Editing a minibinder against a DUF192 domain

The target is a DUF192 domain-containing protein from Eubacteriales.

Target sequence: MKEKIYIEGKVVEAYIADTFFKRLTGYMFRKKPHHEAILLKPCNSIHTFFMFFNIDVYLLDENMNVIKKIKNLTPWKILPPMKGVKYVLEVPAT

Starting binder: MSALDRELSELGLSEEDIRILKRLARELRRFRRRNPEEFRRRLRGFRRYVREQARDFEREHIVRIEVREDGAFVFKRDGEVIRVED

Predicted structure:
């Protein structure tokens, strides 16, 4: 399922990762992004293992407000559970 | 529908989740084959992440999911273990 998400003054179409396997997998093993964006819900921790490109990461509270943005997160990283984060939007970095 | 697909469906996994799990298992094996040193170096951290994230993953018939050097495994409540292959 996909939804339009308003973020930083623009609209992105996000694939909704609402199961364990959808959230775990994300962009893993993709040479090029297969989705414009992925919204992980619920989510307070992510990884970039087995990724082949960088992502911008939006950490969101329960109301979809941006708590923090992480630009150009590189592969092979783990962001352990983050306080106050309820959703994560992942967008391939340009 | 394969026997593996039937087993996973009987555990309550959706068709989409079954496709994702099978792809994940296949790509892990491919990566290990092509990059054995990198895979060995990275696997411990990934396994820990999966175990932590699966802590709250509960299904009627599934106890846990593990990623190991030789594949992805579904541990059933009755003690059986399914090796995910494609």

All structures and binding effects described here are computed predictions, and none has been measured.

Q: In helix 3 of the binder, F39 rests against target F50, while Q53 only grazes target F20 and S45. What happens with F39L and Q53D together?

A: Predicted affinity is lower, so the starting design remains the running best. L39 has no stable partner on the target. D53 meets target F20 and forms a salt bridge with target R23, but binder E16 loses its hydrogen bond to target Y15 and its salt bridge to target K22. The losses may outweigh the new charge pair, though the two edits cannot be judged separately.

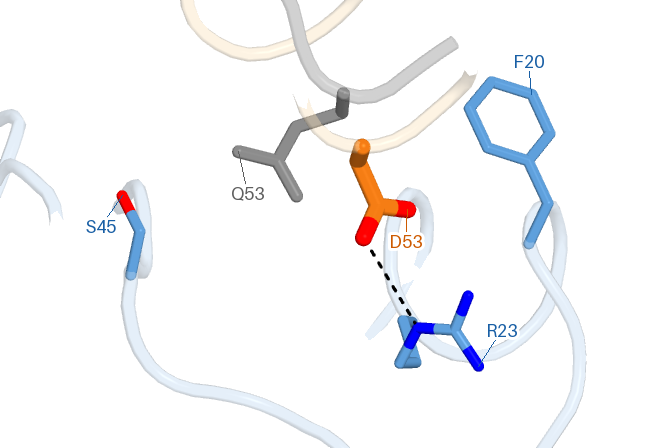
Q53D is shown with the old side chain in gray, the new one in orange, and target F20, R23 and S45 in blue. The close-ups each come from a single predicted structure, whose polar contacts are dashed; the text counts only contacts that most of the models share.

Q: Binder F31, in helix 2, touches target F29, F50 and W76, and binder F39 also meets F50. How does a variant with F31I and F39V fare?

A: Predicted binding is greatly reduced, and both edits are dropped. I31 reaches only target W76, V39 makes no lasting contact, and binder E16 again loses its polar partners. Smaller, branched side chains probably cannot cover this aromatic patch as the two rings do.

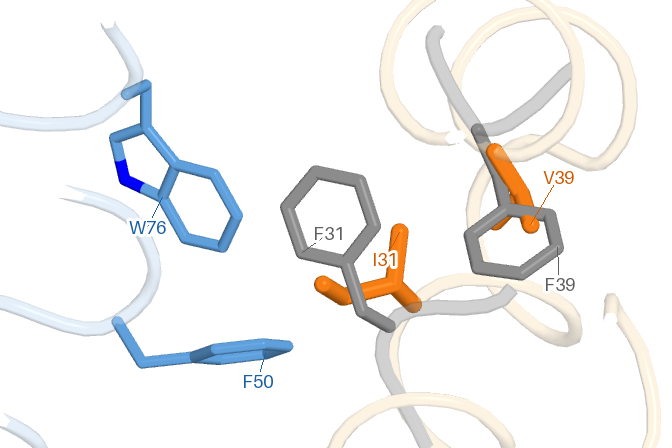
F31I and F39V appear beside target F50 and W76, with the old binder overlaid on the new pose.

Q: Binder A54, in helix 3, sits against target F20. What does A54Y do?

A: It leaves predicted binding essentially unchanged, and the running best keeps alanine. Y54 still touches target F20, while binder F57 loses its contact with that ring. The tyrosine may simply trade one aromatic contact for another.

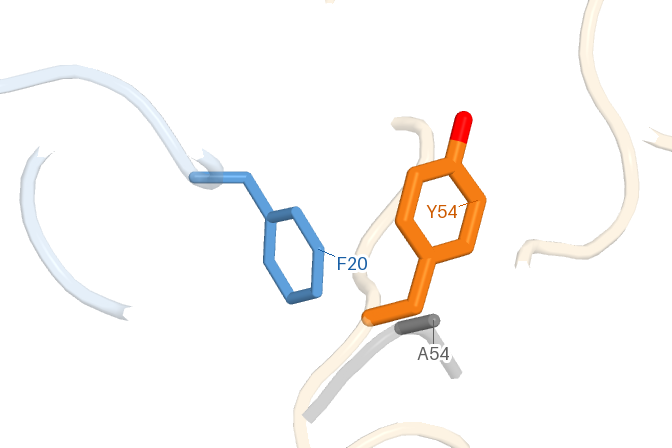
A54Y is shown next to target F20.

Q: Binder E27, in helix 2, touches target F29. Binder F46, in helix 3, lies among target L24, M28, H47, F49 and F50. What follows from E27R with F46Y?

A: The pair has lower predicted affinity and is set aside. R27 keeps the contact with target F29, and Y46 keeps all its neighbours except target L24. A hydroxyl may be costly in this largely nonpolar site, or the added positive charge may be unwelcome near target R30.

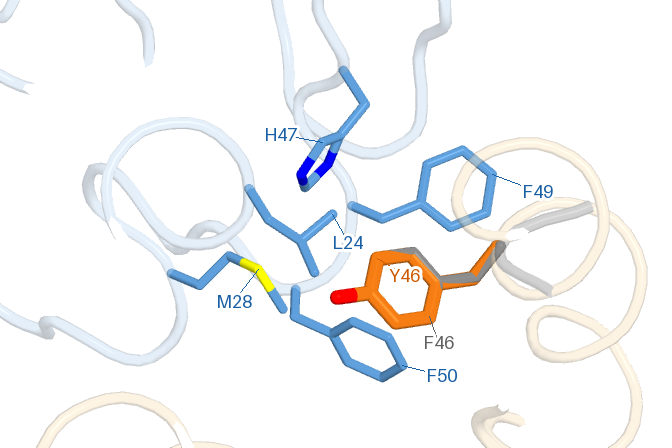
F46Y is shown among target L24, M28, H47, F49 and F50.

Q: Binder E52, in helix 3, has no consistent contact with the target. What is the effect of E52R?

A: Predicted binding is improved, and E52R enters the running best. R52 has no consistent target contact either, and binder F46 loses its contact with target H47. The contacts do not explain the gain, although reversing a charge could alter longer-range electrostatics or the helix itself.

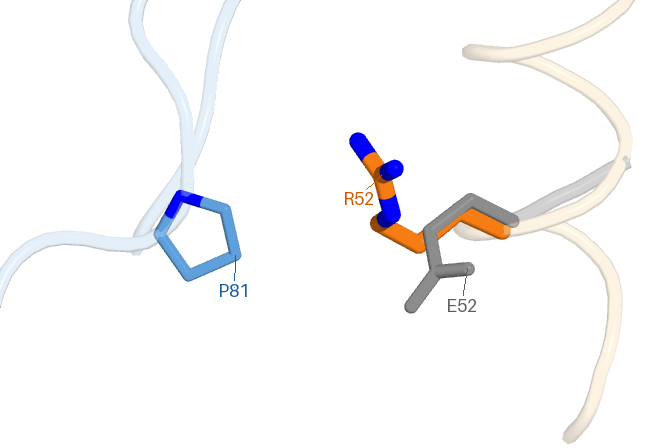
E52R is shown with target P81.

Q: Binder R42, in helix 3, lies against target F49 and W76. How does R42A compare with the running best?

A: Predicted affinity is about the same, and the edit is not taken up. A42 touches both rings, and binder F46 regains target H47. This suggests that neither the length nor the charge of arginine is essential here.

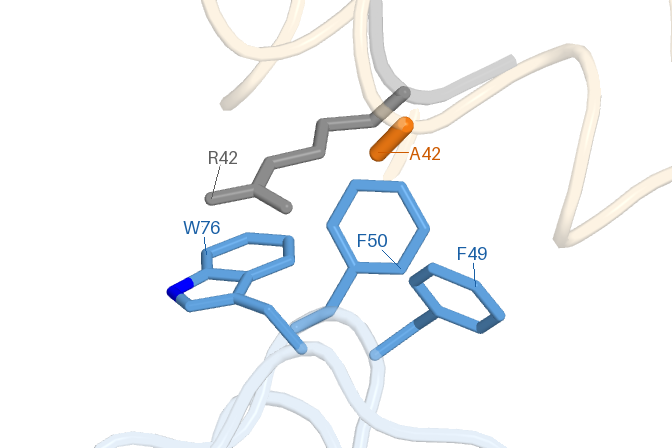
R42A is shown near target F49, F50 and W76.

Q: Binder F39 contacts target F50, and binder A54 contacts target F20. What comes of combining F39Y and A54S?

A: This variant reduces predicted binding, so neither edit stays. Both new residues keep their partners, while binder L24 loses target F29 and binder F46 regains target H47. Each edit adds a hydroxyl near a nonpolar ring, which may carry a cost in shedding water, but this variant alone cannot say which matters.

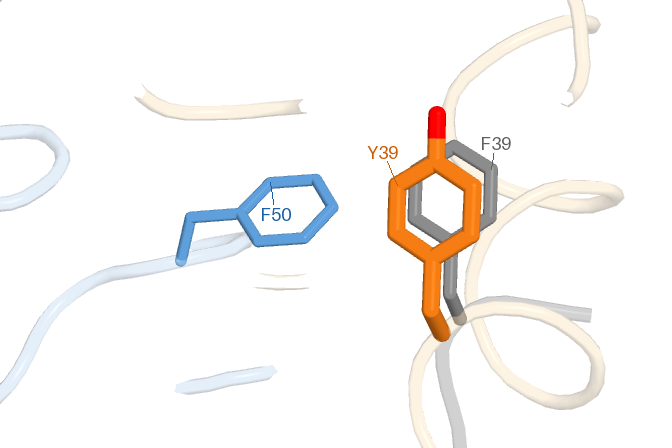
F39Y is shown beside target F50.

Q: In helix 2, binder I20 nestles against target F21, K22 and T25. Does I20L make a difference?

A: Predicted binding is roughly unchanged, and isoleucine stays. L20 holds target F21 and K22 but not T25. Binder I65 also loses target F20 and F21, and binder L24 loses target F29. The site seems to accept an aliphatic side chain of the same size despite some rearrangement.

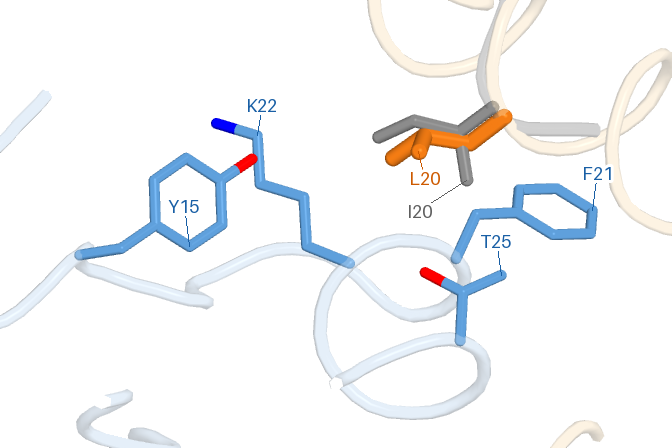
I20L is shown with target Y15, F21, K22 and T25.

Q: Binder R23, in helix 2, lies against target R30 despite their like charges, and binder F39 meets target F50. What do R23A and F39R do together?

A: Predicted affinity is much lower, and the variant is discarded. A23 only brushes target F29, and R39 scarcely reaches target W76. Binder D17 also loses its hydrogen bond to target T19. Any relief from charge repulsion is probably outweighed by lost packing and by placing a charge at the aromatic patch.

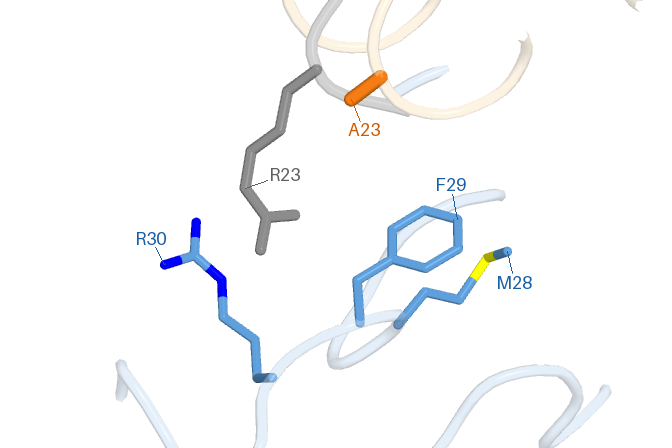
R23A is shown near target M28, F29 and R30.

Q: Binder D17, in helix 2, hydrogen-bonds to target T19 and touches both T19 and F21. What happens with D17E?

A: Predicted binding is sharply reduced, so aspartate is retained. E17 touches only target F21, and binder E16 loses target Y15 and K22, while residues further along the helix pick up target F29 and F50. Since the charge is the same, the likely cause is geometry: an extra methylene may carry the carboxylate out of position for T19.

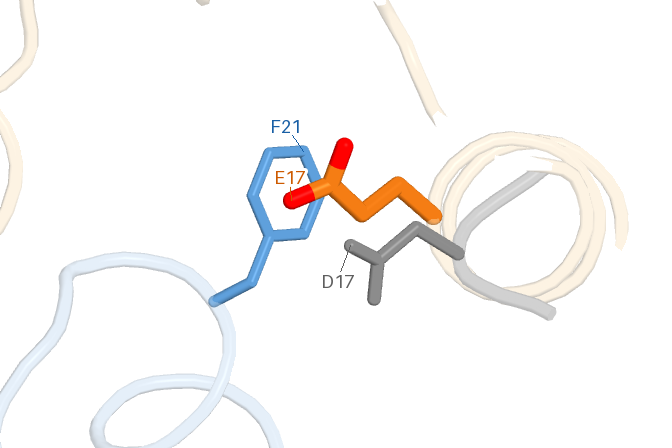
D17E appears beside target F21, with the old binder superimposed on the new pose.

Q: Binder I20 contacts target F21, K22 and T25, and binder I65, in strand 1, contacts target F20 and F21. How do I20F and I65W fare together?

A: They give a far lower predicted affinity and are left behind. Both new rings keep the old partners, and binder F20 adds target Y15, although binder R23 no longer rests on target R30. The contacts hardly explain so large a drop. Crowding around target F21 is one possibility.

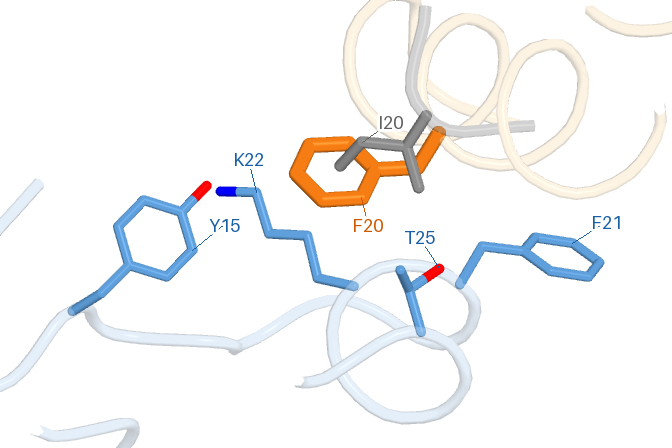
I20F is shown among target Y15, F21, K22 and T25.

Q: Binder A54 leans on target F20. What does A54S do on its own?

A: Predicted affinity is lower, and alanine remains. S54 still touches target F20, while binder L24 loses target F29 and binder F46 regains target H47, just as when F39Y accompanies it. A54S could therefore account for that earlier result. With tyrosine tolerated here, the position seems to need nonpolar surface more than a particular size.

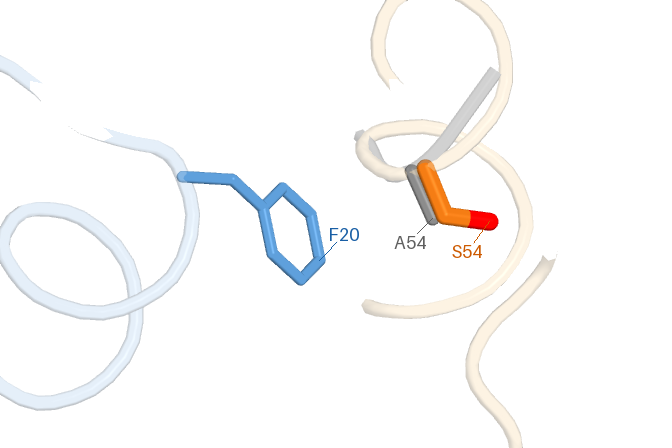
A54S is shown next to target F20.

Q: Neither binder M1, in the loop at the start of the chain, nor binder R48, in helix 3, keeps in contact with the target. What results from M1P with R48A?

A: Predicted affinity is higher, and both edits join E52R in the running best. Neither new residue has a stable target contact. Elsewhere, binder F73 and F75 in strand 2 reach target L24 and F21 respectively, binder F46 regains target H47, and binder D17 loses target F21. The effect may be indirect, through how the binder settles, and neither edit can be credited alone.

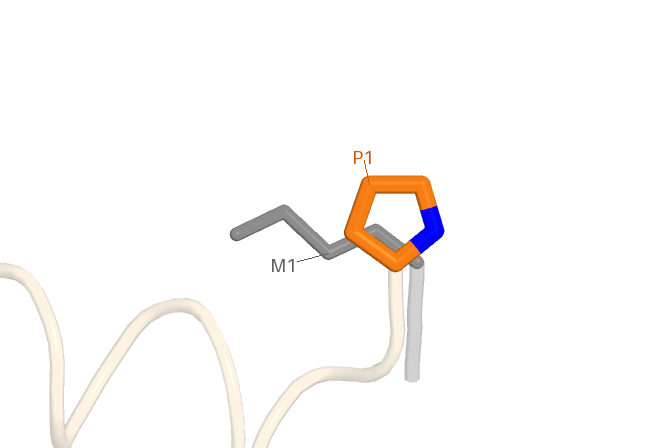
M1P is shown with no target residue near enough to draw.

Q: Binder E16, in helix 2, hydrogen-bonds to target Y15 and forms a salt bridge with target K22. Binder R23 touches target R30 and hydrogen-bonds to the backbone of target M28. What is the effect of E16M with R23K?

A: Predicted binding is reduced, and the running best stands. M16 finds no lasting partner, K23 touches only target F29, and binder D17 loses target T19. Methionine cannot replace a carboxylate, and lysine offers fewer hydrogen-bonding geometries than arginine, so either edit could contribute.

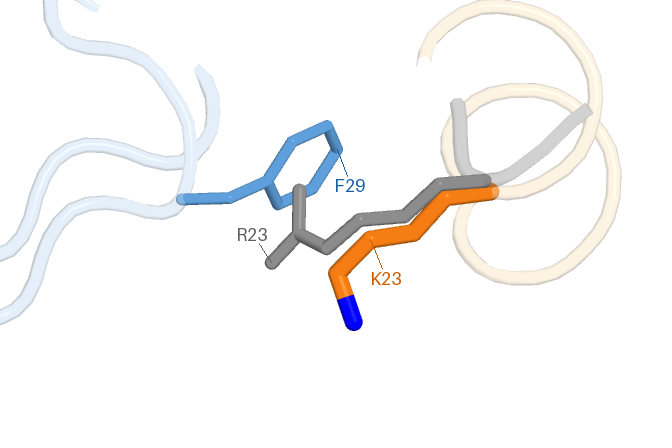
R23K appears beside target F29, with the old binder overlaid on the new pose.

Q: Binder L24, in helix 2, sits against target M28 and F29. How does L24I compare?

A: There is little change in predicted affinity, and leucine is kept. I24 touches target T25 instead, while binder D17 regains target F21. The new packing may roughly make up for the old.

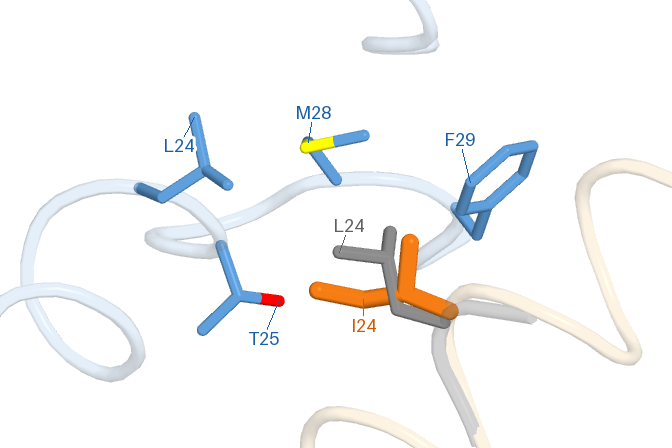
The binder edit L24I is shown with target L24, T25, M28 and F29.

Q: Binder R23 bonds to the backbone of target M28 and lies against the positively charged target R30. What does R23Y do?

A: Predicted binding is about unchanged, so the edit is not carried forward. Y23 keeps the backbone hydrogen bond, adds one to target R30, and rests against target T25, F29 and R30. Binder R42 loses target F49. Removing the like charge brings no clear benefit, and the bond to M28, which alanine and lysine lack, may matter more.

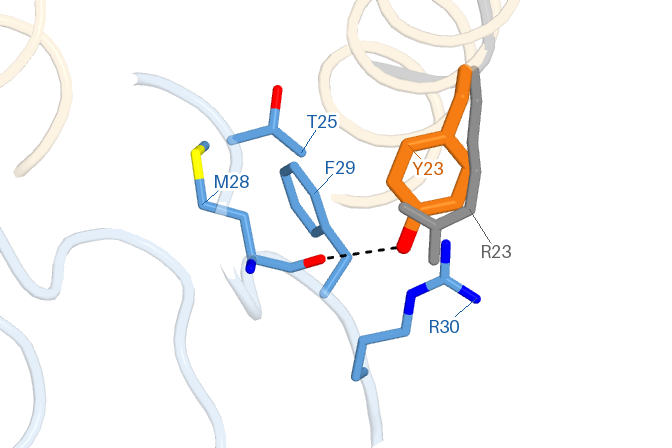
R23Y is shown among target T25, M28, F29 and R30.

Q: Binder D17 hydrogen-bonds to target T19, and binder R42 touches target F49 and W76. What happens with D17S and R42M?

A: Predicted affinity is far lower, and neither edit is adopted. The binder shifts on the target: S17 meets target F21 instead of T19, and binder E16 loses target Y15 and K22. M42 keeps both aromatic partners. Given the results for R42A and D17E, D17S is the likelier cause, though it is not tested alone.

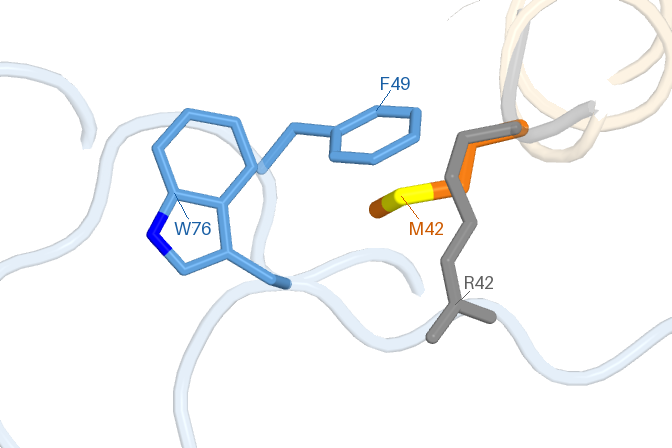
R42M appears beside target F49 and W76, with the old binder superimposed on the new pose.

The best design overall carries M1P, R48A and E52R. Its predicted affinity is much higher than that of the starting binder, and its interface is modelled with confidence.

Final binder: PSALDRELSELGLSEEDIRILKRLARELRRFRRRNPEEFRRRLRGFRAYVRRQARDFEREHIVRIEVREDGAFVFKRDGEVIRVED

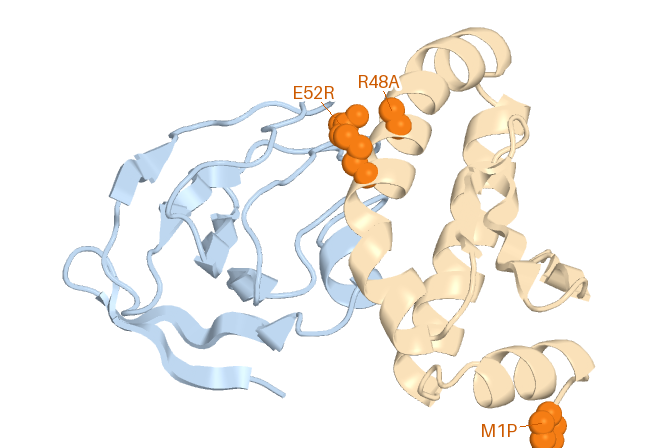
The final complex is shown with the target in pale blue, the binder in pale orange, and the side chains changed by M1P, R48A and E52R as orange spheres.

Against this target, the predictions favor a broad nonpolar face. Binder L28, F31 and F39 cover the patch formed by target F29, F50 and W76. Binder F46 and Y49 lie against target L24, H47 and their neighbours, with Y49 also bonding to the backbone of target S45. Variants that replace the phenylalanines at 31, 39 or 46 all have lower predicted affinity, although each carries two edits. Around target F20 and F21, the models favor isoleucine or leucine at binder position 20 and alanine or tyrosine at 54, with binder F57, I65, F73 and F75 completing the cover.

The predictions also favor precise polar contacts from helix 2. The clearest case is aspartate at 17 for target T19, followed by glutamate at 16 for target Y15 and K22, and arginine or tyrosine at 23 for the backbone of target M28. Binder position 24 accepts isoleucine, and 42 accepts alanine. The predicted gains come from edits at positions without stable target contacts, so such positions deserve attention too. The models argue against lengthening or shortening binder D17, placing serine at 54, enlarging 20 and 65 together, and stripping away the rings that face target F50.